# Shaping a minibinder against a reverse transcriptase zinc-binding domain-containing protein

The target is a reverse transcriptase zinc-binding domain-containing protein from Haplochromini.

Target sequence, possibly a single domain: MAKYRLMADYLCWKCKIEAGTFLHCFWECSLIAPFWKKVVTLLKGWSGLEVPLTPELCLLGDRSHIPRIHNNIFTVVMVGLVTASRIILRHWKTTVHPELKDWIRAMYILILIQV

Starting minibinder: SIREEVEQFIAALQKFAADSGSEDAVKVVNFVGKMPEDFLDLIEGYSDPSVVNEKREERDENGNYYVIFKQTLRYRDEDGNPVTVTLTVIFRLN

Structure prediction before any mutation:
């Protein structure tokens, strides 16, 4: 009862138009989808790798669509995608939508390179 | 300038990676070296920006050797709050 009422009673906190389902809030929302596009665009430009803008890769980590290259560069791309998901989760039940500057700030990280 | 100091940090990383002989290190450095430049564009209107670039070497208790490059950017955001971000790149040499 309470779970159904929460879904029915609470539209997406950001757009306030669609139901606040997981897929909507993390991917489809008009205030979230542009963030993903910007993140993926930067990761593609920085890495030179194909980084498809799909929920299978970005939300679920399904790498079956990407040529198998096991190196540190792809690992950093995956960190970038996970970081984007974490930023969205940080603002899950708020009217605040993620901004690219917050993601780039979070990508200021520690990187270990074996030589 | 801040941009020049950021570019000097990236160049130092690139030179170290190239000198290491590791193609993987070069690729990673080229990737992460683009992040500070894009970040500077995003904070261009903010006040009191500063950058500190550091390089140090460490040896752990197992004898592993590390070269550590660290860039710290400071600025005030649009609300005037101080912000500090740090990019740390560690090369492990055995």
């Amino acid at each position: 009862m309470a779970k159904y009422r929460l879904m029915a009673d609470y539209l997406c906190w950001k757009c306030k138009i669609e139901a606040g389902t997981f897929l909507h809030c993390f991917w489809e929302c008009s205030l979230i989808a542009p963030f993903w596009k910007k993140v993926v665009t930067l990761l593609k430009g920085w890495s030179g790798l194909e980084v498809p803008l799909t929920p299978e890769l970005c939300l679920l980590g399904d790498r079956s669509h990407i040529p198998r290259i096991h190196n540190n560069i792809f690992t950093v791309v995956m960190v970038g995608l996970v970081t984007a998901s974490r930023i969205i989760l940080r603002h899950w039940k708020t009217t605040v939508h993620p901004e690219l500057k917050d993601w780039i700030r979070a990508m200021y990280i520690l990187i270990l390179i074996q030589v | 300038s801040i941009r020049e100091e950021v570019e000097q940090f990236i160049a130092a990383l690139q030179k170290f990676a190239a000198d290491s002989g590791s193609e993987d290190a070069v690729k990673v450095v080229n990737f992460v070296g683009k992040m500070p430049e894009d970040f500077l564009d995003l904070i261009e209107g903010y006040s009191d920006p500063s950058v500190v670039n550091e390089k140090r070497e460490e040896r752990d208790e197992n004898g592993n050797y590390y070269v550590i490059f660290k860039q710290t950017l400071r600025y005030r955001d649009e609300d005037g709050n101080p912000v500090t971000v740090t990019l740390t790149v560690i090369f492990r040499l055995n």

Every complex here is a computer model, and every binding outcome is predicted from those models rather than measured.

## Helix 2 and the surface it covers

What does L42F do in the binder's helix 2?

Computed binding stays about the same, and the starting design remains the running best. Binder L42 rests against target K101 and I104, and phenylalanine also reaches target L100. Elsewhere, binder Q71 gains a hydrogen bond to target Y108 while binder V28 leaves target N72, with no net benefit.

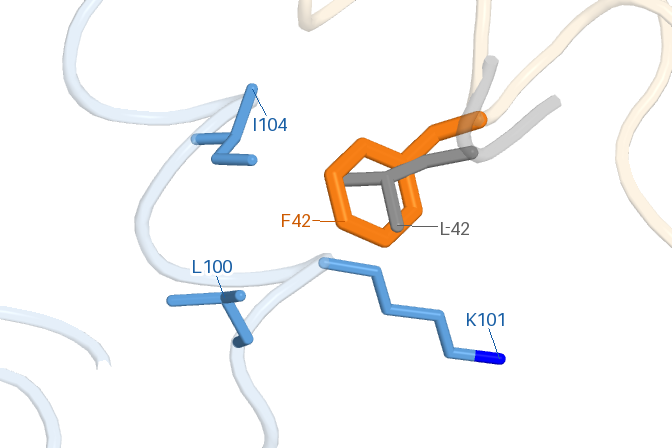
Binder edit L42F beside target L100, K101 and I104, with the old side chain gray, the new one orange and target residues blue. Throughout, dashed lines are the polar contacts of just the one model drawn; the discussion ignores those that don't recur across predictions.

How does V32I, earlier in the same helix, fare?

It ranks about level with the running best and is not kept. Isoleucine adds a carbon but, like valine, meets only target I111. The hydrogen bond from binder Q71 to target Y108 appears again, still without a gain.

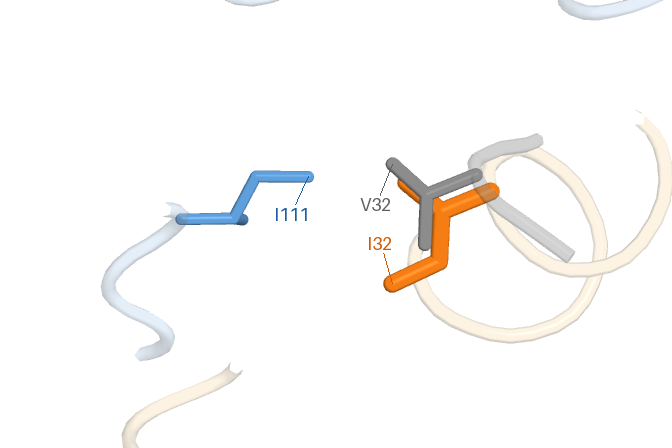
Binder edit V32I next to target I111.

What happens when F39E in helix 2 is combined with V89T in strand 3?

The pair underperforms badly in silico and is dropped. Binder F39 lies against target I104, R105 and Y108, while binder V89 only grazes target I111 and I113. The variant cannot be placed reliably on the target, so its contacts are unknown. Burying a charged glutamate is plausibly costly, but threonine also adds polarity, and this step cannot separate the two.

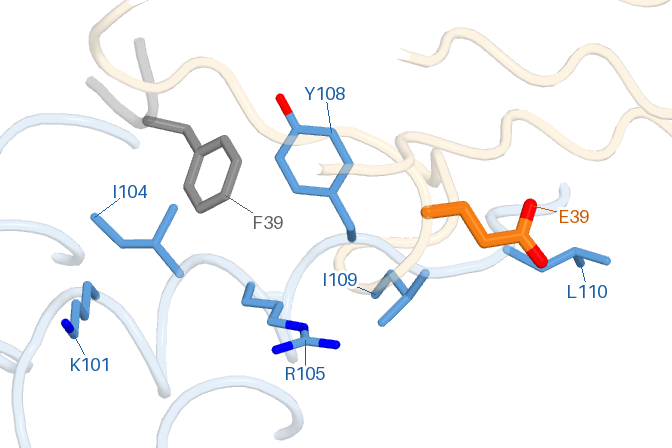
Binder edit F39E, overlaid on the earlier design's pose, with target K101, I104, R105, Y108, I109 and L110.

Does L42I, which moves the side chain's branch point, make a difference?

The modelled interaction is essentially unchanged, so leucine stays. Both isomers touch target K101 and I104, suggesting that this spot accepts either shape.

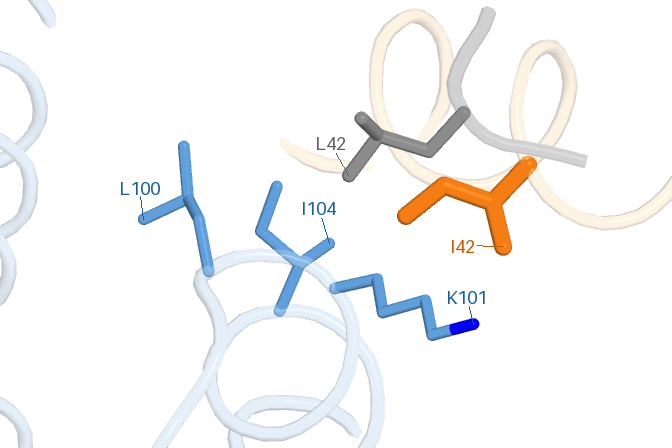
Binder edit L42I near target L100, K101 and I104.

What follows from V28M, near the start of helix 2?

Computed binding goes up, and this becomes the running best. Binder V28 contacts target N72 and I113; methionine keeps both and adds target I73, V76 and I111. Its long, flexible side chain probably fills more of the nonpolar space between the target's helix and strand, outweighing the lost hydrogen bond from binder D24 to target N72.

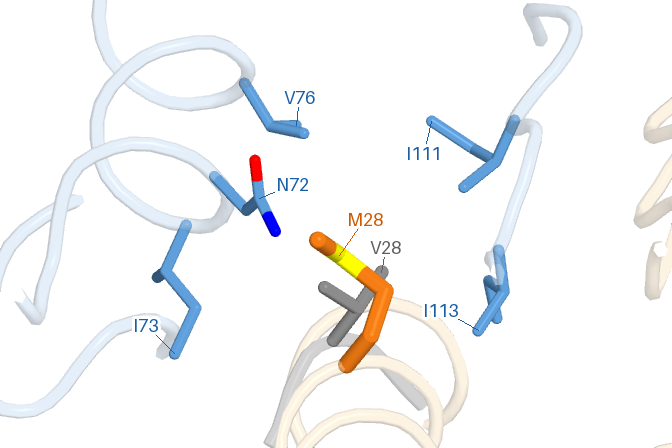
Binder edit V28M among target N72, I73, V76, I111 and I113.

With M28 in place, what does P36I do in the middle of helix 2?

The modelled interaction gets much stronger, and the edit is carried forward. Direct contact does not explain this, since proline sits against target Y108 and isoleucine hardly reaches it. Elsewhere, binder F31 gains target L43, and binder Q71 and L73 engage target Y108, while binder V32 and V89 lose target I111 and I113, respectively. Proline lacks the backbone hydrogen needed for helical bonding, so replacing it may let the helix settle better.

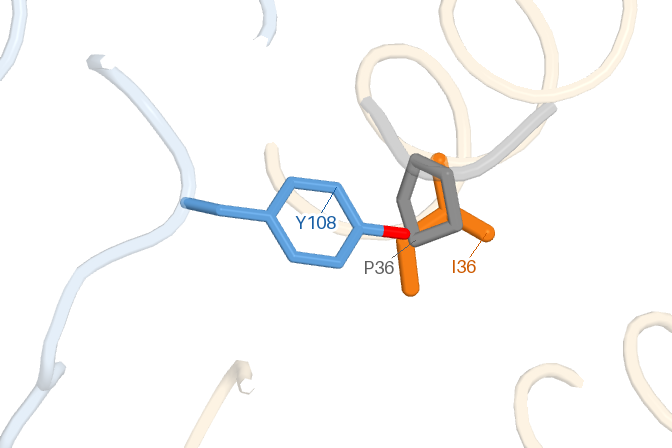
Binder edit P36I beside target Y108.

## Around target Y108, W46 and V115

How does the binder respond to S22T, in the loop before helix 2, together with F39L?

The calculation shows no real preference, and neither edit is kept from this step. Threonine touches target V115 as serine does. Leucine holds target I104 and Y108 but gives up R105, while binder I36 and D38 gain packing against target Y108 and W46, respectively. These shifts may balance out.

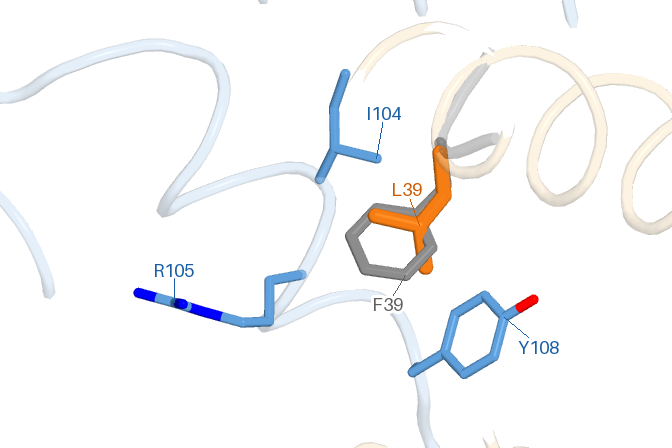
Binder edit F39L with target I104, R105 and Y108.

What is the effect of V85L in strand 3?

Computed binding holds steady, and valine stays. The larger leucine meets the same target residues, R105 and Y108, so its extra bulk finds no new partner. Binder L42 also slips away from target K101, at no evident cost.

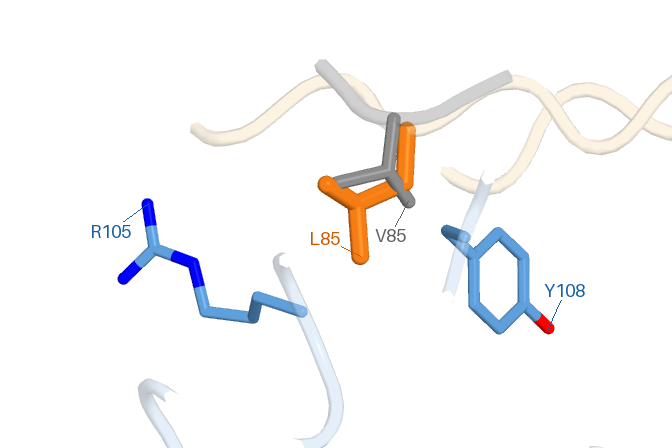
Binder edit V85L against target R105 and Y108.

Where does F31K, in helix 2, rank?

It ranks far lower than the running best and is discarded. Binder F31 nestles among target L43, W46, S47 and V76, whereas lysine makes only a hydrogen bond to the backbone of target S47. Nearby contacts rearrange too: binder M28 loses target N72 and V76, while binder M35 picks up target I73 and I109. A charged chain seems a poor substitute for a ring in this largely hydrophobic pocket.

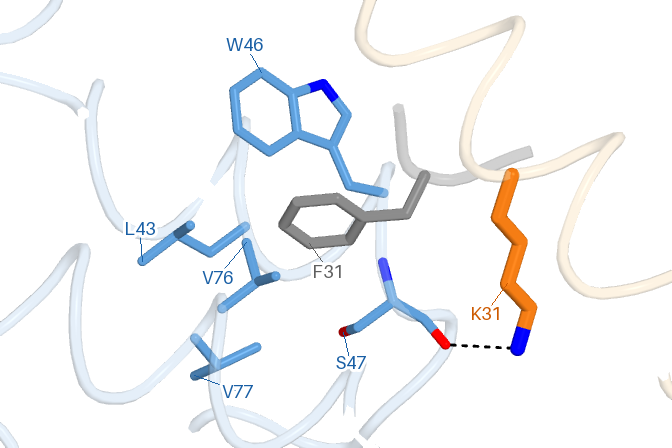
Binder edit F31K among target L43, W46, S47, V76 and V77.

What about L93I, at the end of strand 3?

It performs on a par with the running best in silico and is set aside. Leucine leans on target V115, which isoleucine only brushes. This peripheral contact appears to contribute little.

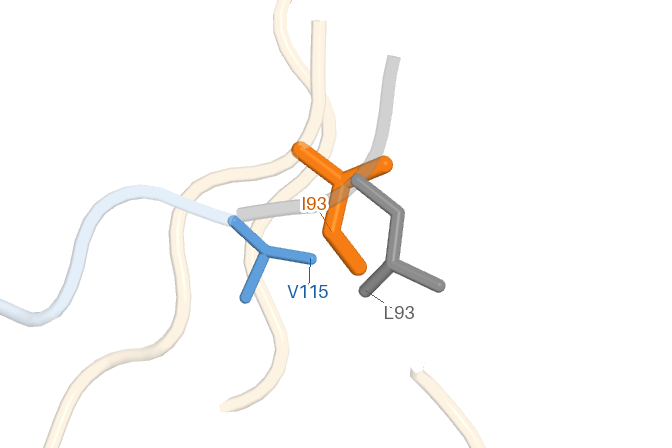
Binder edit L93I next to target V115.

How does K34V, a helical turn from binder F31, turn out?

The modelled interaction gets weaker, so lysine remains. Binder K34 lies along target W46 and hydrogen-bonds to the backbone of target G45. Valine keeps the tryptophan contact but loses the bond, and binder F31 loses target L43. Lysine's long nonpolar stem and polar tip probably both suit this rim; valine is also less comfortable in a helix.

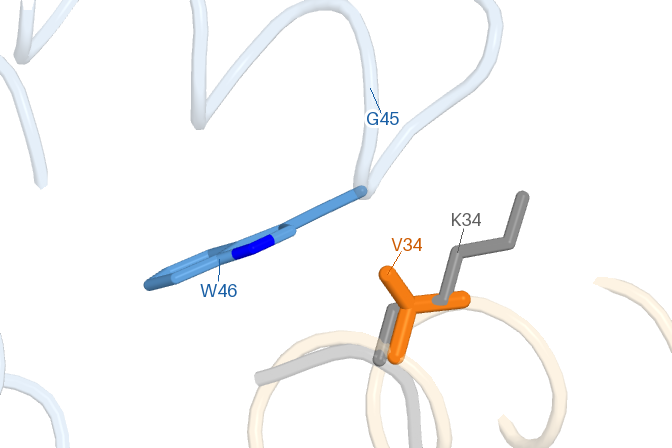
Binder edit K34V beside target G45 and W46.

## Helix 2 and the binder's sheet

What happens when F39L is paired with Y66V in strand 2?

This pair is favored by the calculation, and both edits enter the running best. Leucine again keeps target I104 and Y108 and loses R105, while binder position 66 makes no lasting target contact before or after. Binder D24 regains its hydrogen bond to target N72, and binder F31 and I36 gain target I73 and Y108, respectively, though other contacts lapse, including binder L42 with target I104. Since F39L with S22T is neutral, Y66V may help through the binder's fold, but neither edit is tested alone.

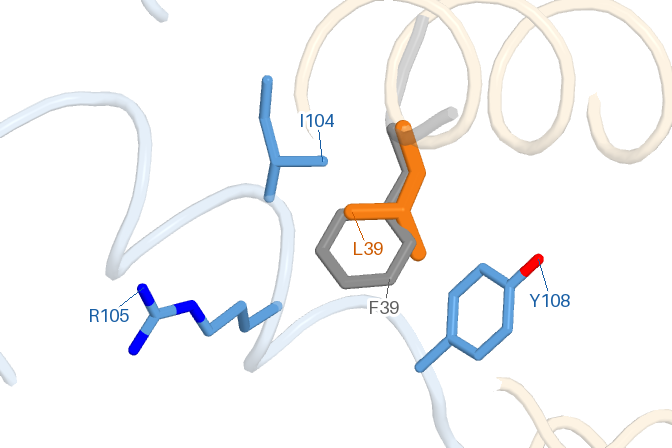
Binder edit F39L facing target I104, R105 and Y108.

How does L42F fare in this changed setting?

Computed binding goes down, and leucine is retained. Binder L42 now touches only target K101, and phenylalanine adds target L100 and I104. Farther along the helix, despite some gains, binder F31 loses target L43 and I73, and binder D24 loses its bond to target N72. The same edit is neutral in the starting design, so the ring may disturb how this revised helix sits.

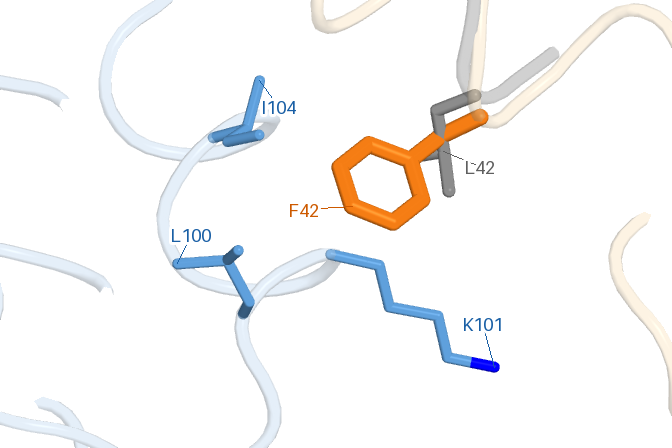
Binder edit L42F with target L100, K101 and I104.

What does K27R change, early in helix 2?

The ranking scarcely moves, and the edit is not adopted. Lysine skims target H70 and I73, and arginine skims target I69 and I73. Both are positively charged and only loosely engaged, which likely explains the tie.

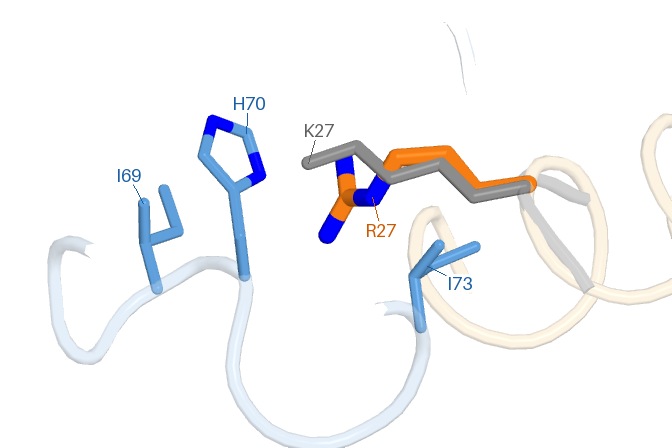
Binder edit K27R near target I69, H70 and I73.

And what of the opposite exchange, R92K, in strand 3?

The modelled interaction is about as strong as before, so arginine stays. Lysine loses the packing against target Q114 but keeps the backbone hydrogen bonds with target I113, Q114 and V115. The main chain seems to do most of the work here.

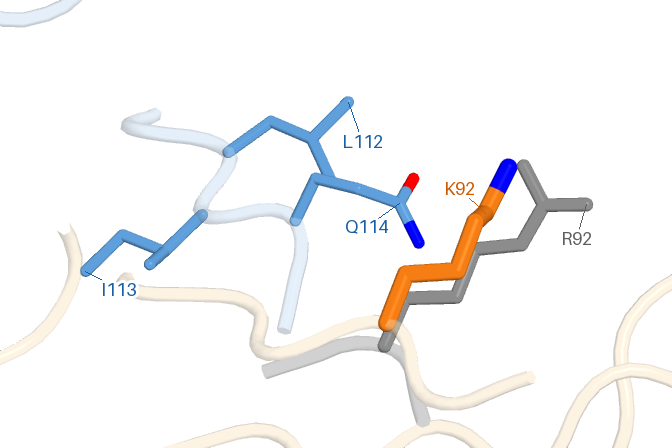
Binder edit R92K alongside target L112, I113 and Q114.

What comes of combining F31L in helix 2 with L87I in strand 3?

The combination is strongly disfavored by the calculation and is dropped. Binder L31 still meets target W46, S47, I73 and V76 but falls short of L43, while binder I87 keeps leucine's contact with target Y108. Among other shifts, binder D24 loses its bond to target N72 and binder M35 leaves target Y108. An underfilled pocket at binder position 31 would agree with the F31K result, although L87I may share the blame.

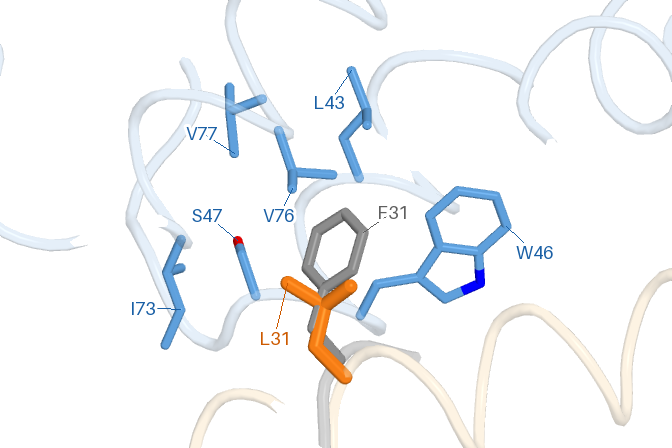
Binder edit F31L among target L43, W46, S47, I73, V76 and V77.

How does R92K perform alongside N62D, in a binder loop?

The pair roughly matches the running best in silico, and neither edit is kept. Binder position 62 has no steady contact with the target as either asparagine or aspartate. Binder K92 loses its contacts with target Q114 but preserves the backbone pairing with target I113 and V115, which is apparently enough.

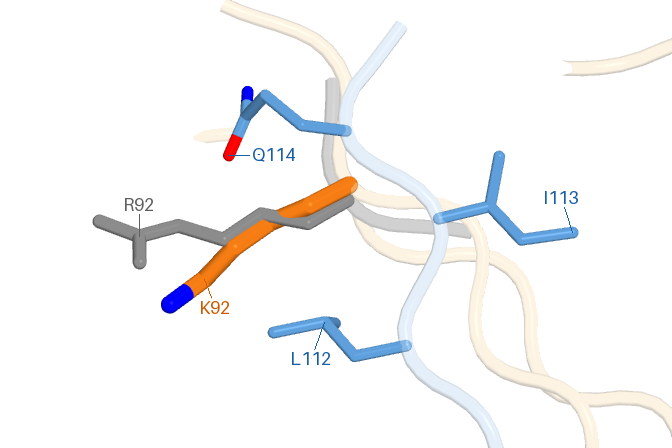
Binder edit R92K beside target L112, I113 and Q114.

## The interface as a whole

The overall best design carries V28M, P36I, F39L and Y66V, and its predicted binding ranks far higher than that of the starting design.

Final minibinder: SIREEVEQFIAALQKFAADSGSEDAVKMVNFVGKMIEDLLDLIEGYSDPSVVNEKREERDENGNYVVIFKQTLRYRDEDGNPVTVTLTVIFRLN

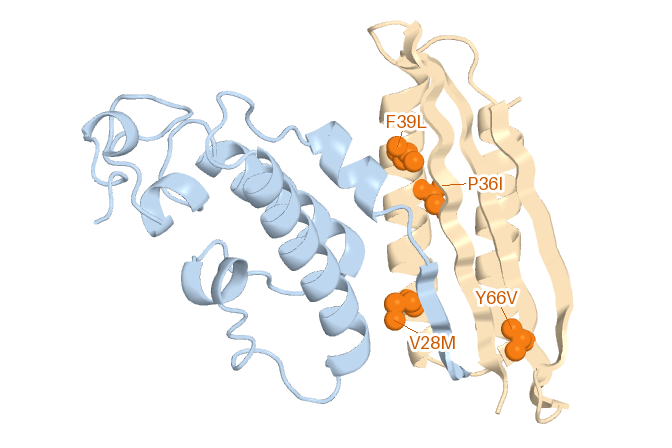
The whole final complex, with the target pale blue, the binder pale orange and side chains that differ from the start as orange spheres.

The predictions favor a binder that lays a largely hydrophobic helix face across the target and pairs a strand with target residues I109 to V115. Binder T88, I90 and R92 supply that backbone pairing. Conservative edits at binder positions 85, 92 and 93 change little, so the strand appears tolerant there.

On helix 2, the calculation prefers phenylalanine at 31, in the pocket lined by target L43, W46 and V76, and a long nonpolar methionine at 28, bridging target I73, V76 and I113. It also favors lysine at 34, reaching past target W46 to the G45 backbone, and isoleucine over proline at 36. A hydrophobic residue at binder position 39 suits target I104 and Y108, with leucine ranking highest when accompanied by binder V66.

The predictions argue against lysine at binder position 31, valine at 34 and, in the revised helix, phenylalanine at 42. They also strongly disfavor F39E with V89T, and F31L with L87I. Touching more target residues does not by itself raise computed binding: an added contact seems worthwhile only if the rest of the helix stays well seated.